# Designing a nanobody against a GIY-YIG nuclease family protein

Our target is a GIY-YIG nuclease family protein from Hyphomicrobiales.

Target sequence: MDWSEFTAVADMKVTGDGNGIHVSITDVVSAQLTETVYVWLDGSGNALRIGTSKPKVSKRLLQYNRYINKALAGLGGGTPLWEANAWLDLVREQTLTAVVHQPPEIATVAGMVRPHLDIERLLIQQLNPRLNRSRR

Starting nanobody, numbered sequentially along the chain: QVQLQESGGGLVQAGGSLRLSCAASGRDVSKFNMAWFRQTPGKEREFVAAIIRSTGKLLYADSVKGRLTISRGNAKNTVSLQMNVLKPDDTAVYYCAAIESSPNFSTFYWGQGTQVTVSS

In silico complex, binder last:
Amino acid sequence: MDWSEFTAVADMKVTGDGNGIHVSITDVVSAQLTETVYVWLDGSGNALRIGTSKPKVSKRLLQYNRYINKALAGLGGGTPLWEANAWLDLVREQTLTAVVHQPPEIATVAGMVRPHLDIERLLIQQLNPRLNRSRR
Amino acid sequence: QVQLQESGGGLVQAGGSLRLSCAASGRDVSKFNMAWFRQTPGKEREFVAAIIRSTGKLLYADSVKGRLTISRGNAKNTVSLQMNVLKPDDTAVYYCAAIESSPNFSTFYWGQGTQVTVSS
């Protein structure tokens, strides 16, 4: 996959004690983008998770801190434990990078639309990322 | 590489206006996300405004919407920040930034900063 239309915006690393994950924003300007497609990439550029954000992409990406670490700590949350462990195993081996794309608006019969949701769906179909819970 | 030099800072009374300018050399401003940040002592740099390279979209921090306007002069290779209805809370060092974005990382190039002081 050619990621040249995407921009690095965040990384995910293992915490200092090795038992959690930590997402940090690496581009505070791109983090302000709305109506976006984002992709978590491994160190080789393979897509691990594709998602969207209607609000600022930073809000969505930072939610990974809360959801994953709560699951790892046995405190519940929206992330299944198997998925939280998969994220943890990955960051123990490498830094993960979130890349973001804000598509241009396109004209439709109903007005201008930014097709971030359609792009997400198509990319999931094309790449079948390991950690997409919505691919079914 | 790109070098950035800010100008136009100074002392202004509350309610007044200033126009900051950022001159870029080495590369075209059109190839970067261009942004203004500001910093007060003891705090981290705060995002103020940006122009997104790919779309030309203008982004503003909520605290400055309607009062500050970012613009780009491609012919002069400059980025400007028009600052209106200034408040004492706008007192800060203002930095121009050029952000070179890629799928691997983003690199921030910073100017030296220009002081804006708003007296009550």

Nothing here is measured in the lab: every structure and every effect on binding is a computational prediction.

## Trial 1: Ser102→Gly

We begin in the nanobody's CDR3, where the backbone of Ser102 hydrogen-bonds to the backbone of target Ala8. With glycine there, the design is a far poorer predicted binder, and no reliable pose emerges. Glycine can make the same bond in principle, but its flexibility may unsettle the loop. The starting design remains our template, the best so far.

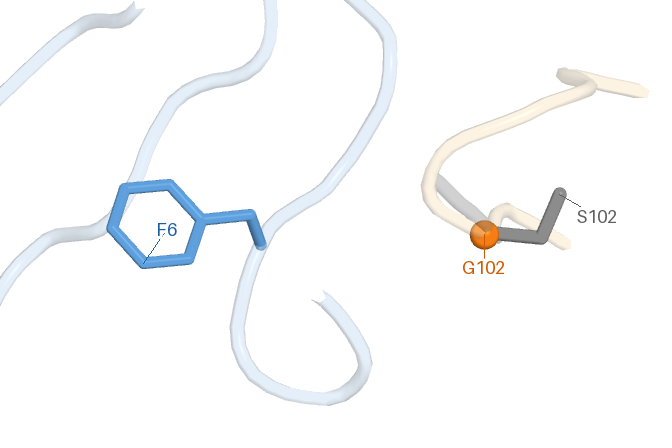
Ser102→Gly near target Phe6, with the old side chain gray, the new one orange and the target blue. Throughout, dashed lines are the polar contacts of just the one model drawn; a bond that most other predictions lack is treated as absent in the text.

## Trial 2: Ser102→Asp

Now give that same partner of target Ala8 a negative charge. The result is far inferior by the score, so the template stands. Again the pose is uncertain. Perhaps the close backbone pairing leaves a carboxylate poorly solvated.

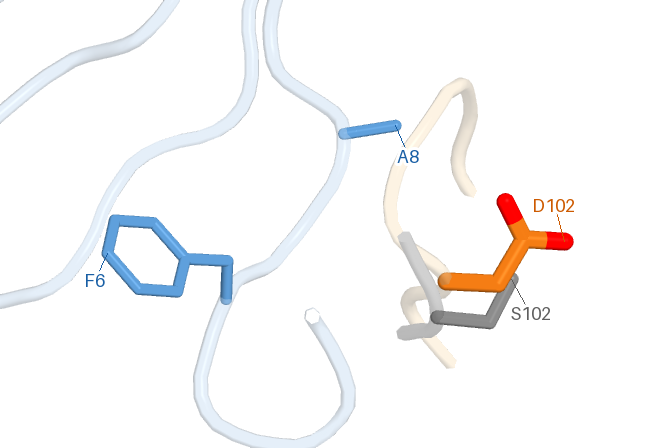
Ser102→Asp, overlaid on the template's pose, with target Phe6 and Ala8.

## Trial 3: Phe105→Gly

Further along CDR3, Phe105 only grazes target Ala8. Swapping it for glycine gives a better predicted binder, which becomes the template. The contact stays just as faint, so it does not explain the gain. Possibly glycine eases the loop's turn, or removes an exposed ring that contributes little.

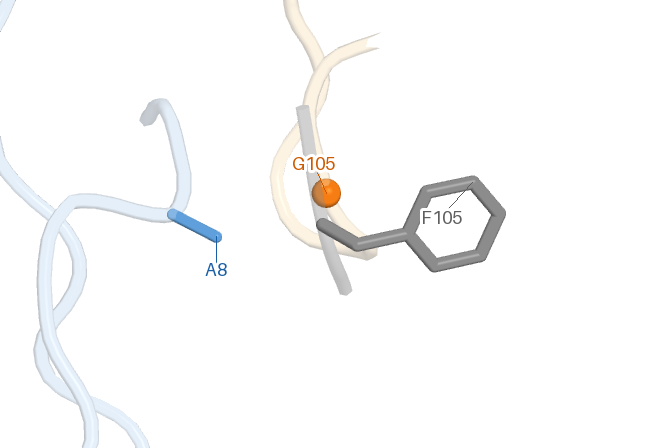
Phe105→Gly beside target Ala8.

## Trial 4: Ile52→Leu/Phe108→Trp

Ile52 in CDR2 rests against target Leu33, and Phe108 in CDR3 against target Asp27. The double swap is inferior by the score, and we drop it.

Leu52 only brushes target Val29, Leu33 and Gln102. Trp108 still meets Asp27, but the nanobody's Ser106 loses its packing there, while its Ala50 gains contact with Val29. Altered branching at 52 or crowding at 108 could be responsible.

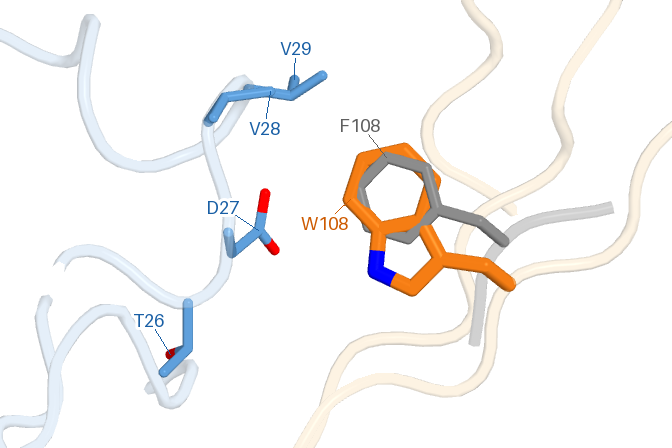
Phe108→Trp with target Thr26, Asp27, Val28 and Val29.

## Trial 5: Ala50→Ser/Pro103→Gln/Asn104→Tyr/Ser106→Ile

Ala50 in CDR2 and Asn104 in CDR3 lightly touch target Val29 and Ala8, respectively. Pro103 sits against target Trp3 and Phe6, and Ser106 hydrogen-bonds to target Asp27.

This combination is a much poorer predicted binder and is discarded. It has no dependable pose to inspect. Isoleucine cannot supply serine's hydroxyl, and glutamine lacks proline's rigidity, but we cannot assign blame among four swaps.

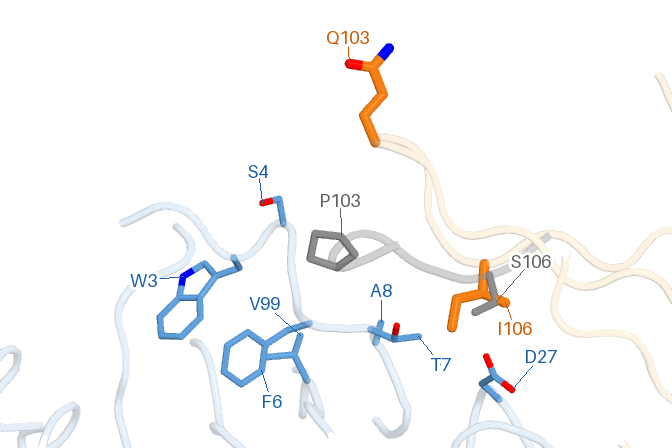
Pro103→Gln/Ser106→Ile, overlaid on the template's pose, with target Trp3, Ser4, Phe6, Thr7, Ala8, Asp27 and Val99.

## Trial 6: Ala50→Ser/Lys57→Arg/Ser101→Gly/Ser106→Glu

In CDR2, Ala50 skims target Val29 and Lys57 skims target Gln102. In CDR3, Ser101 and Ser106 both hydrogen-bond to target Asp27, and Ser101 also lies against target Thr7.

By the score, the variant is far inferior, and the template is unchanged. The model finds no convincing placement. Consider the chemistry, though: Asp27 loses two hydroxyl partners and is offered another negative charge, a plausible contributor.

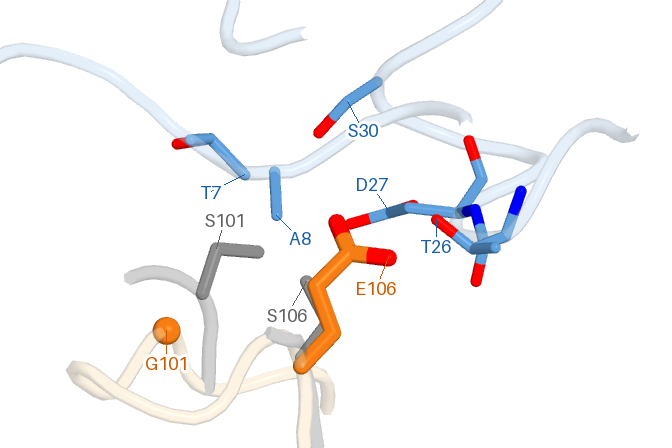
Ser106→Glu/Ser101→Gly, overlaid on the template's pose, with target Thr7, Ala8, Thr26, Asp27 and Ser30.

## Trial 7: Ser101→Pro/Asn104→Arg

Ser101, remember, contacts target Thr7 and hydrogen-bonds to target Asp27, while Asn104 hardly reaches target Ala8. Together these swaps make a better predicted binder, and both enter the template.

Pro101 keeps the Thr7 contact and gives up the hydrogen bond. Arg104 stays peripheral. Elsewhere, the nanobody's Asn33 gains a hydrogen bond to target Ser30, and its Ala50 settles against target Val29. Proline may brace the loop, although this trial cannot separate its effect from arginine's.

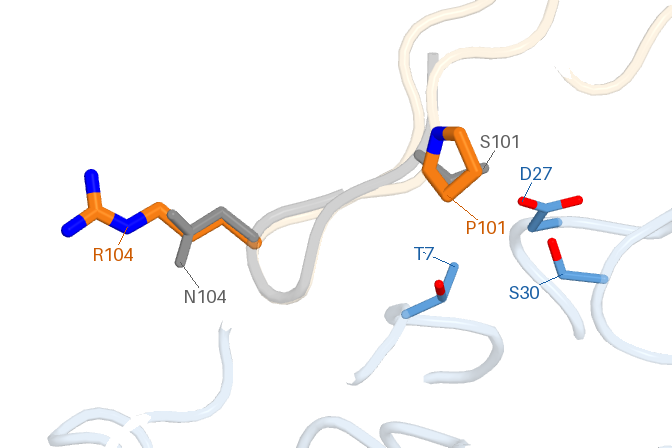
Ser101→Pro/Asn104→Arg with target Thr7, Asp27 and Ser30.

## Trial 8: Ile52→Lys/Gly105→Asn

Ile52 makes a hydrophobic contact with target Leu33, and Gly105 just grazes target Ala8. Replacing both yields a far poorer predicted binder, which we set aside. No pose is trustworthy. Lysine would bring charge to a greasy contact, and asparagine could alter the CDR3 turn; either might matter.

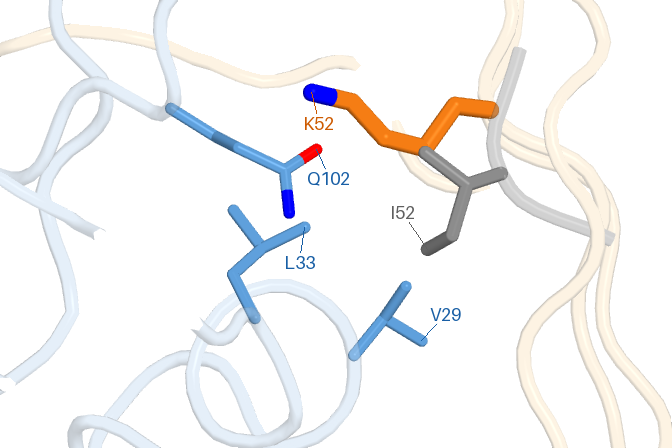
Ile52→Lys with target Val29, Leu33 and Gln102.

## Trial 9: Ala50→Arg/Thr55→Gln/Ile99→Gln/Arg104→Glu

Ala50 in CDR2 and Ile99 in CDR3 both press on target Val29. Thr55 and Arg104 have marginal contacts with target Gln102 and Ala8, respectively.

The variant comes out far inferior by the score, and none of it is kept. Its placement is uncertain, but surrounding a hydrophobic valine with bulky arginine and polar glutamine is a likely liability.

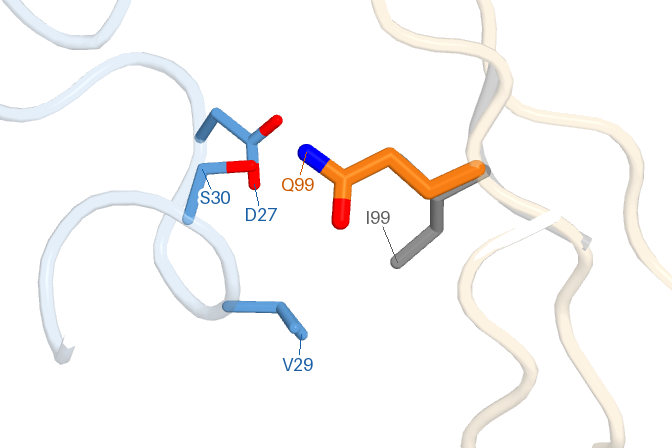
Ile99→Gln, overlaid on the template's pose, with target Asp27, Val29 and Ser30.

## Trial 10: Ser30→Asp

This is the nanobody's own Ser30, in CDR1, and it has no consistent contact with the target. The swap leaves a comparable predicted binder, so we keep serine. Aspartate finds no steady partner either, as you might expect for a position outside the interface.

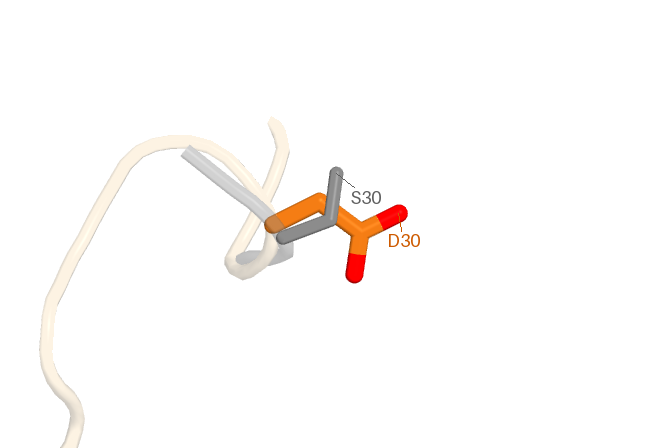
Nanobody Ser30→Asp, with no target residue close enough to draw.

## Trial 11: Ile99→Val

Here we trim one carbon from Ile99, which leans on target Val29. By the score, the two designs are about level, and the template holds.

Val99 only brushes target Asp27 and Val29. The nanobody also loses the Asn33 bond to target Ser30 and the Ala50 packing against Val29. Apparently these contacts are dispensable.

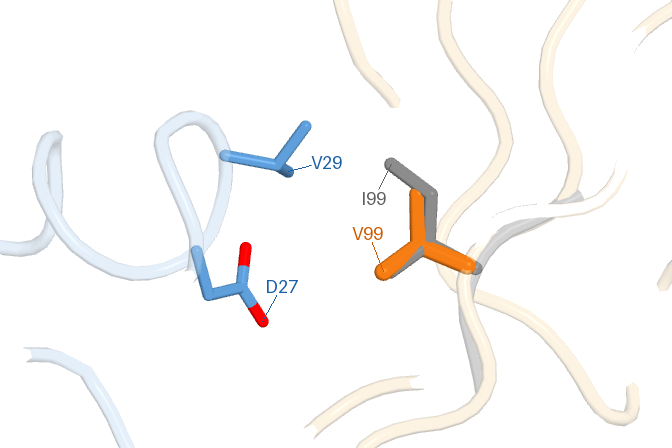
Ile99→Val with target Asp27 and Val29.

## Trial 12: Pro101→Leu/Pro103→Trp

These two CDR3 prolines lie against target Thr7 and Trp3, respectively. Exchanging both gives a poorer predicted binder, so the prolines stay.

Yet look at the contacts. Leu101 still meets Thr7, and Trp103 reaches target Trp3, Phe6 and Leu41, adding a backbone hydrogen bond with Phe6. The nanobody's Asn33 loses its bond to target Ser30. More contact is no guarantee of improvement, and lost loop rigidity may outweigh it here.

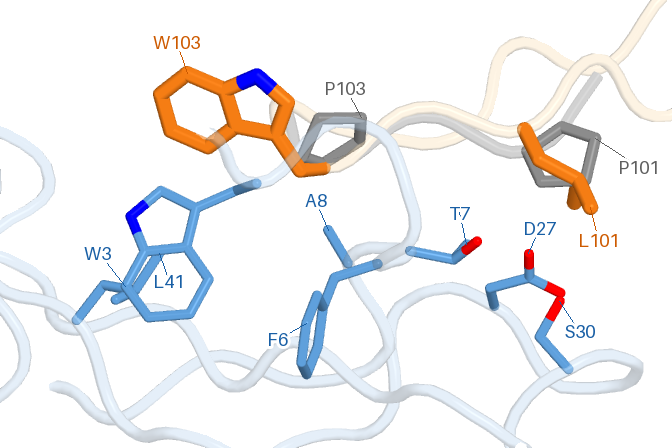
Pro103→Trp/Pro101→Leu with target Trp3, Phe6, Thr7, Ala8, Asp27, Ser30 and Leu41.

## Trial 13: Ser102→Met

Back to Ser102 and its backbone bond with target Ala8. Methionine proves far inferior by the score and is not adopted. The bond survives, so the contacts do not explain the drop. With glycine, aspartate and methionine all faring badly, I would infer that serine's small size and hydroxyl together suit this loop.

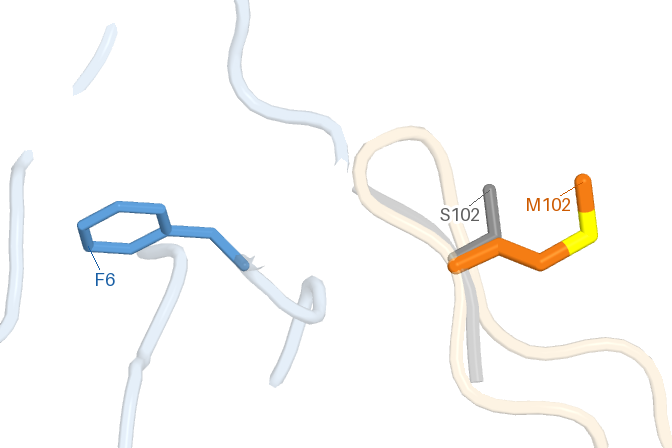
Ser102→Met near target Phe6.

## Trial 14: Lys57→Thr/Ile99→Val/Glu100→Asp/Phe108→Tyr

In this template, Lys57 grazes target Thr34, Ile99 rests on target Val29, and Phe108 lies against target Asp27. Glu100 has no regular partner. The four swaps produce a better predicted binder, our new template.

Tyr108 hydrogen-bonds to Asp27 and to the backbone of target Val28 and Val29, while packing against Asp27 and Val29. Thr57 hydrogen-bonds to target Gln102. Asp100 remains unengaged, Val99 makes only light contact, and the nanobody's Asn33 and Ala50 contacts lapse as in trial 11.

Since Val99 alone was neutral, the new hydrogen bonds are an attractive explanation, but neither Tyr108 nor Thr57 is tested separately.

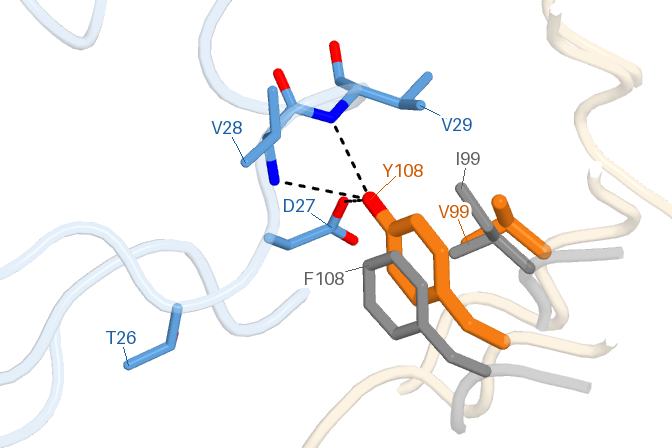
Phe108→Tyr/Ile99→Val with target Thr26, Asp27, Val28 and Val29.

## Trial 15: Asn33→Leu/Ala35→Ser/Leu59→Phe/Arg104→Lys

In CDR1, Asn33 skims target Val29 and Ser30, and Ala35 skims Val29. Leu59 in CDR2 rests on target Gln32, while Arg104 hardly touches target Ala8. This variant is a much poorer predicted binder, and the template stands.

Several contacts actually grow. Leu33, Ser35 and Val99 of the nanobody pack against Val29, and Phe59 covers target Gln32 and Leu33. Pro103 reaches target Ser4, and the nanobody's Tyr60 backbone bonds to target Lys56. Lys104 stays marginal.

However, framework Phe37 loses target Val28, Thr57 loses its bond to target Gln102, and Ser106 loses its packing on target Asp27. The added bulk may shift the nanobody out of its favored fit.

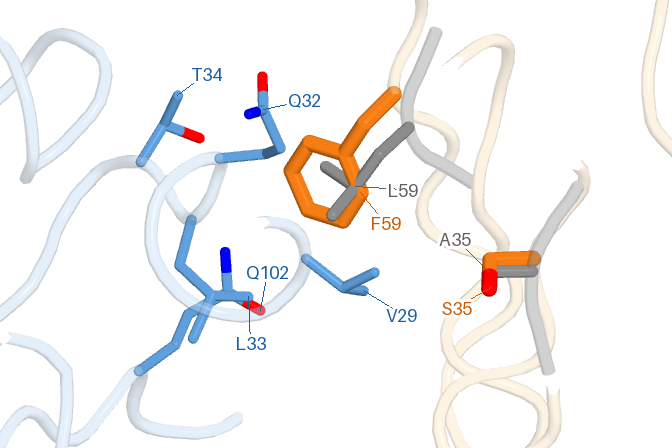
Leu59→Phe/Ala35→Ser with target Val29, Gln32, Leu33, Thr34 and Gln102.

## What this target wants

The best design comes from trial 14. It is a far better predicted binder than the start, with a confidently modelled interface, and carries Lys57→Thr/Ile99→Val/Glu100→Asp/Ser101→Pro/Asn104→Arg/Phe105→Gly/Phe108→Tyr.

Final sequence: QVQLQESGGGLVQAGGSLRLSCAASGRDVSKFNMAWFRQTPGKEREFVAAIIRSTGTLLYADSVKGRLTISRGNAKNTVSLQMNVLKPDDTAVYYCAAVDPSPRGSTYYWGQGTQVTVSS

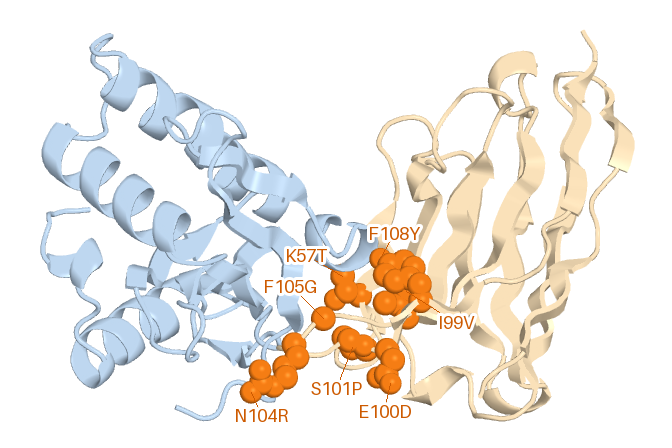
The final complex, with the target pale blue, the nanobody pale orange and side chains that differ from the start as orange spheres.

So what do the predictions favor? First, hydrophobic cover for the target's helix. Framework Phe37 and Phe47, never varied here, meet target Val28 and Val29, while Ile52 meets target Leu33 and Leu59 meets target Gln32.

Second, neutral hydroxyl groups at the polar sites: Ser106 and Tyr108 for target Asp27, and Thr57 for target Gln102. Tyrosine also reaches the neighboring target backbone.

Third, a well-shaped CDR3, with Pro101 against target Thr7, Ser102 pairing with the backbone of target Ala8, Pro103 against target Trp3, and glycine at 105. Position 99 accepts isoleucine or valine.

The clearest warning is against replacing Ser102. More tentatively, because these swaps came in groups, the predictions disfavor removing the prolines, placing negative charge beside target Asp27, and bringing charge or extra bulk against target Val29 and Leu33.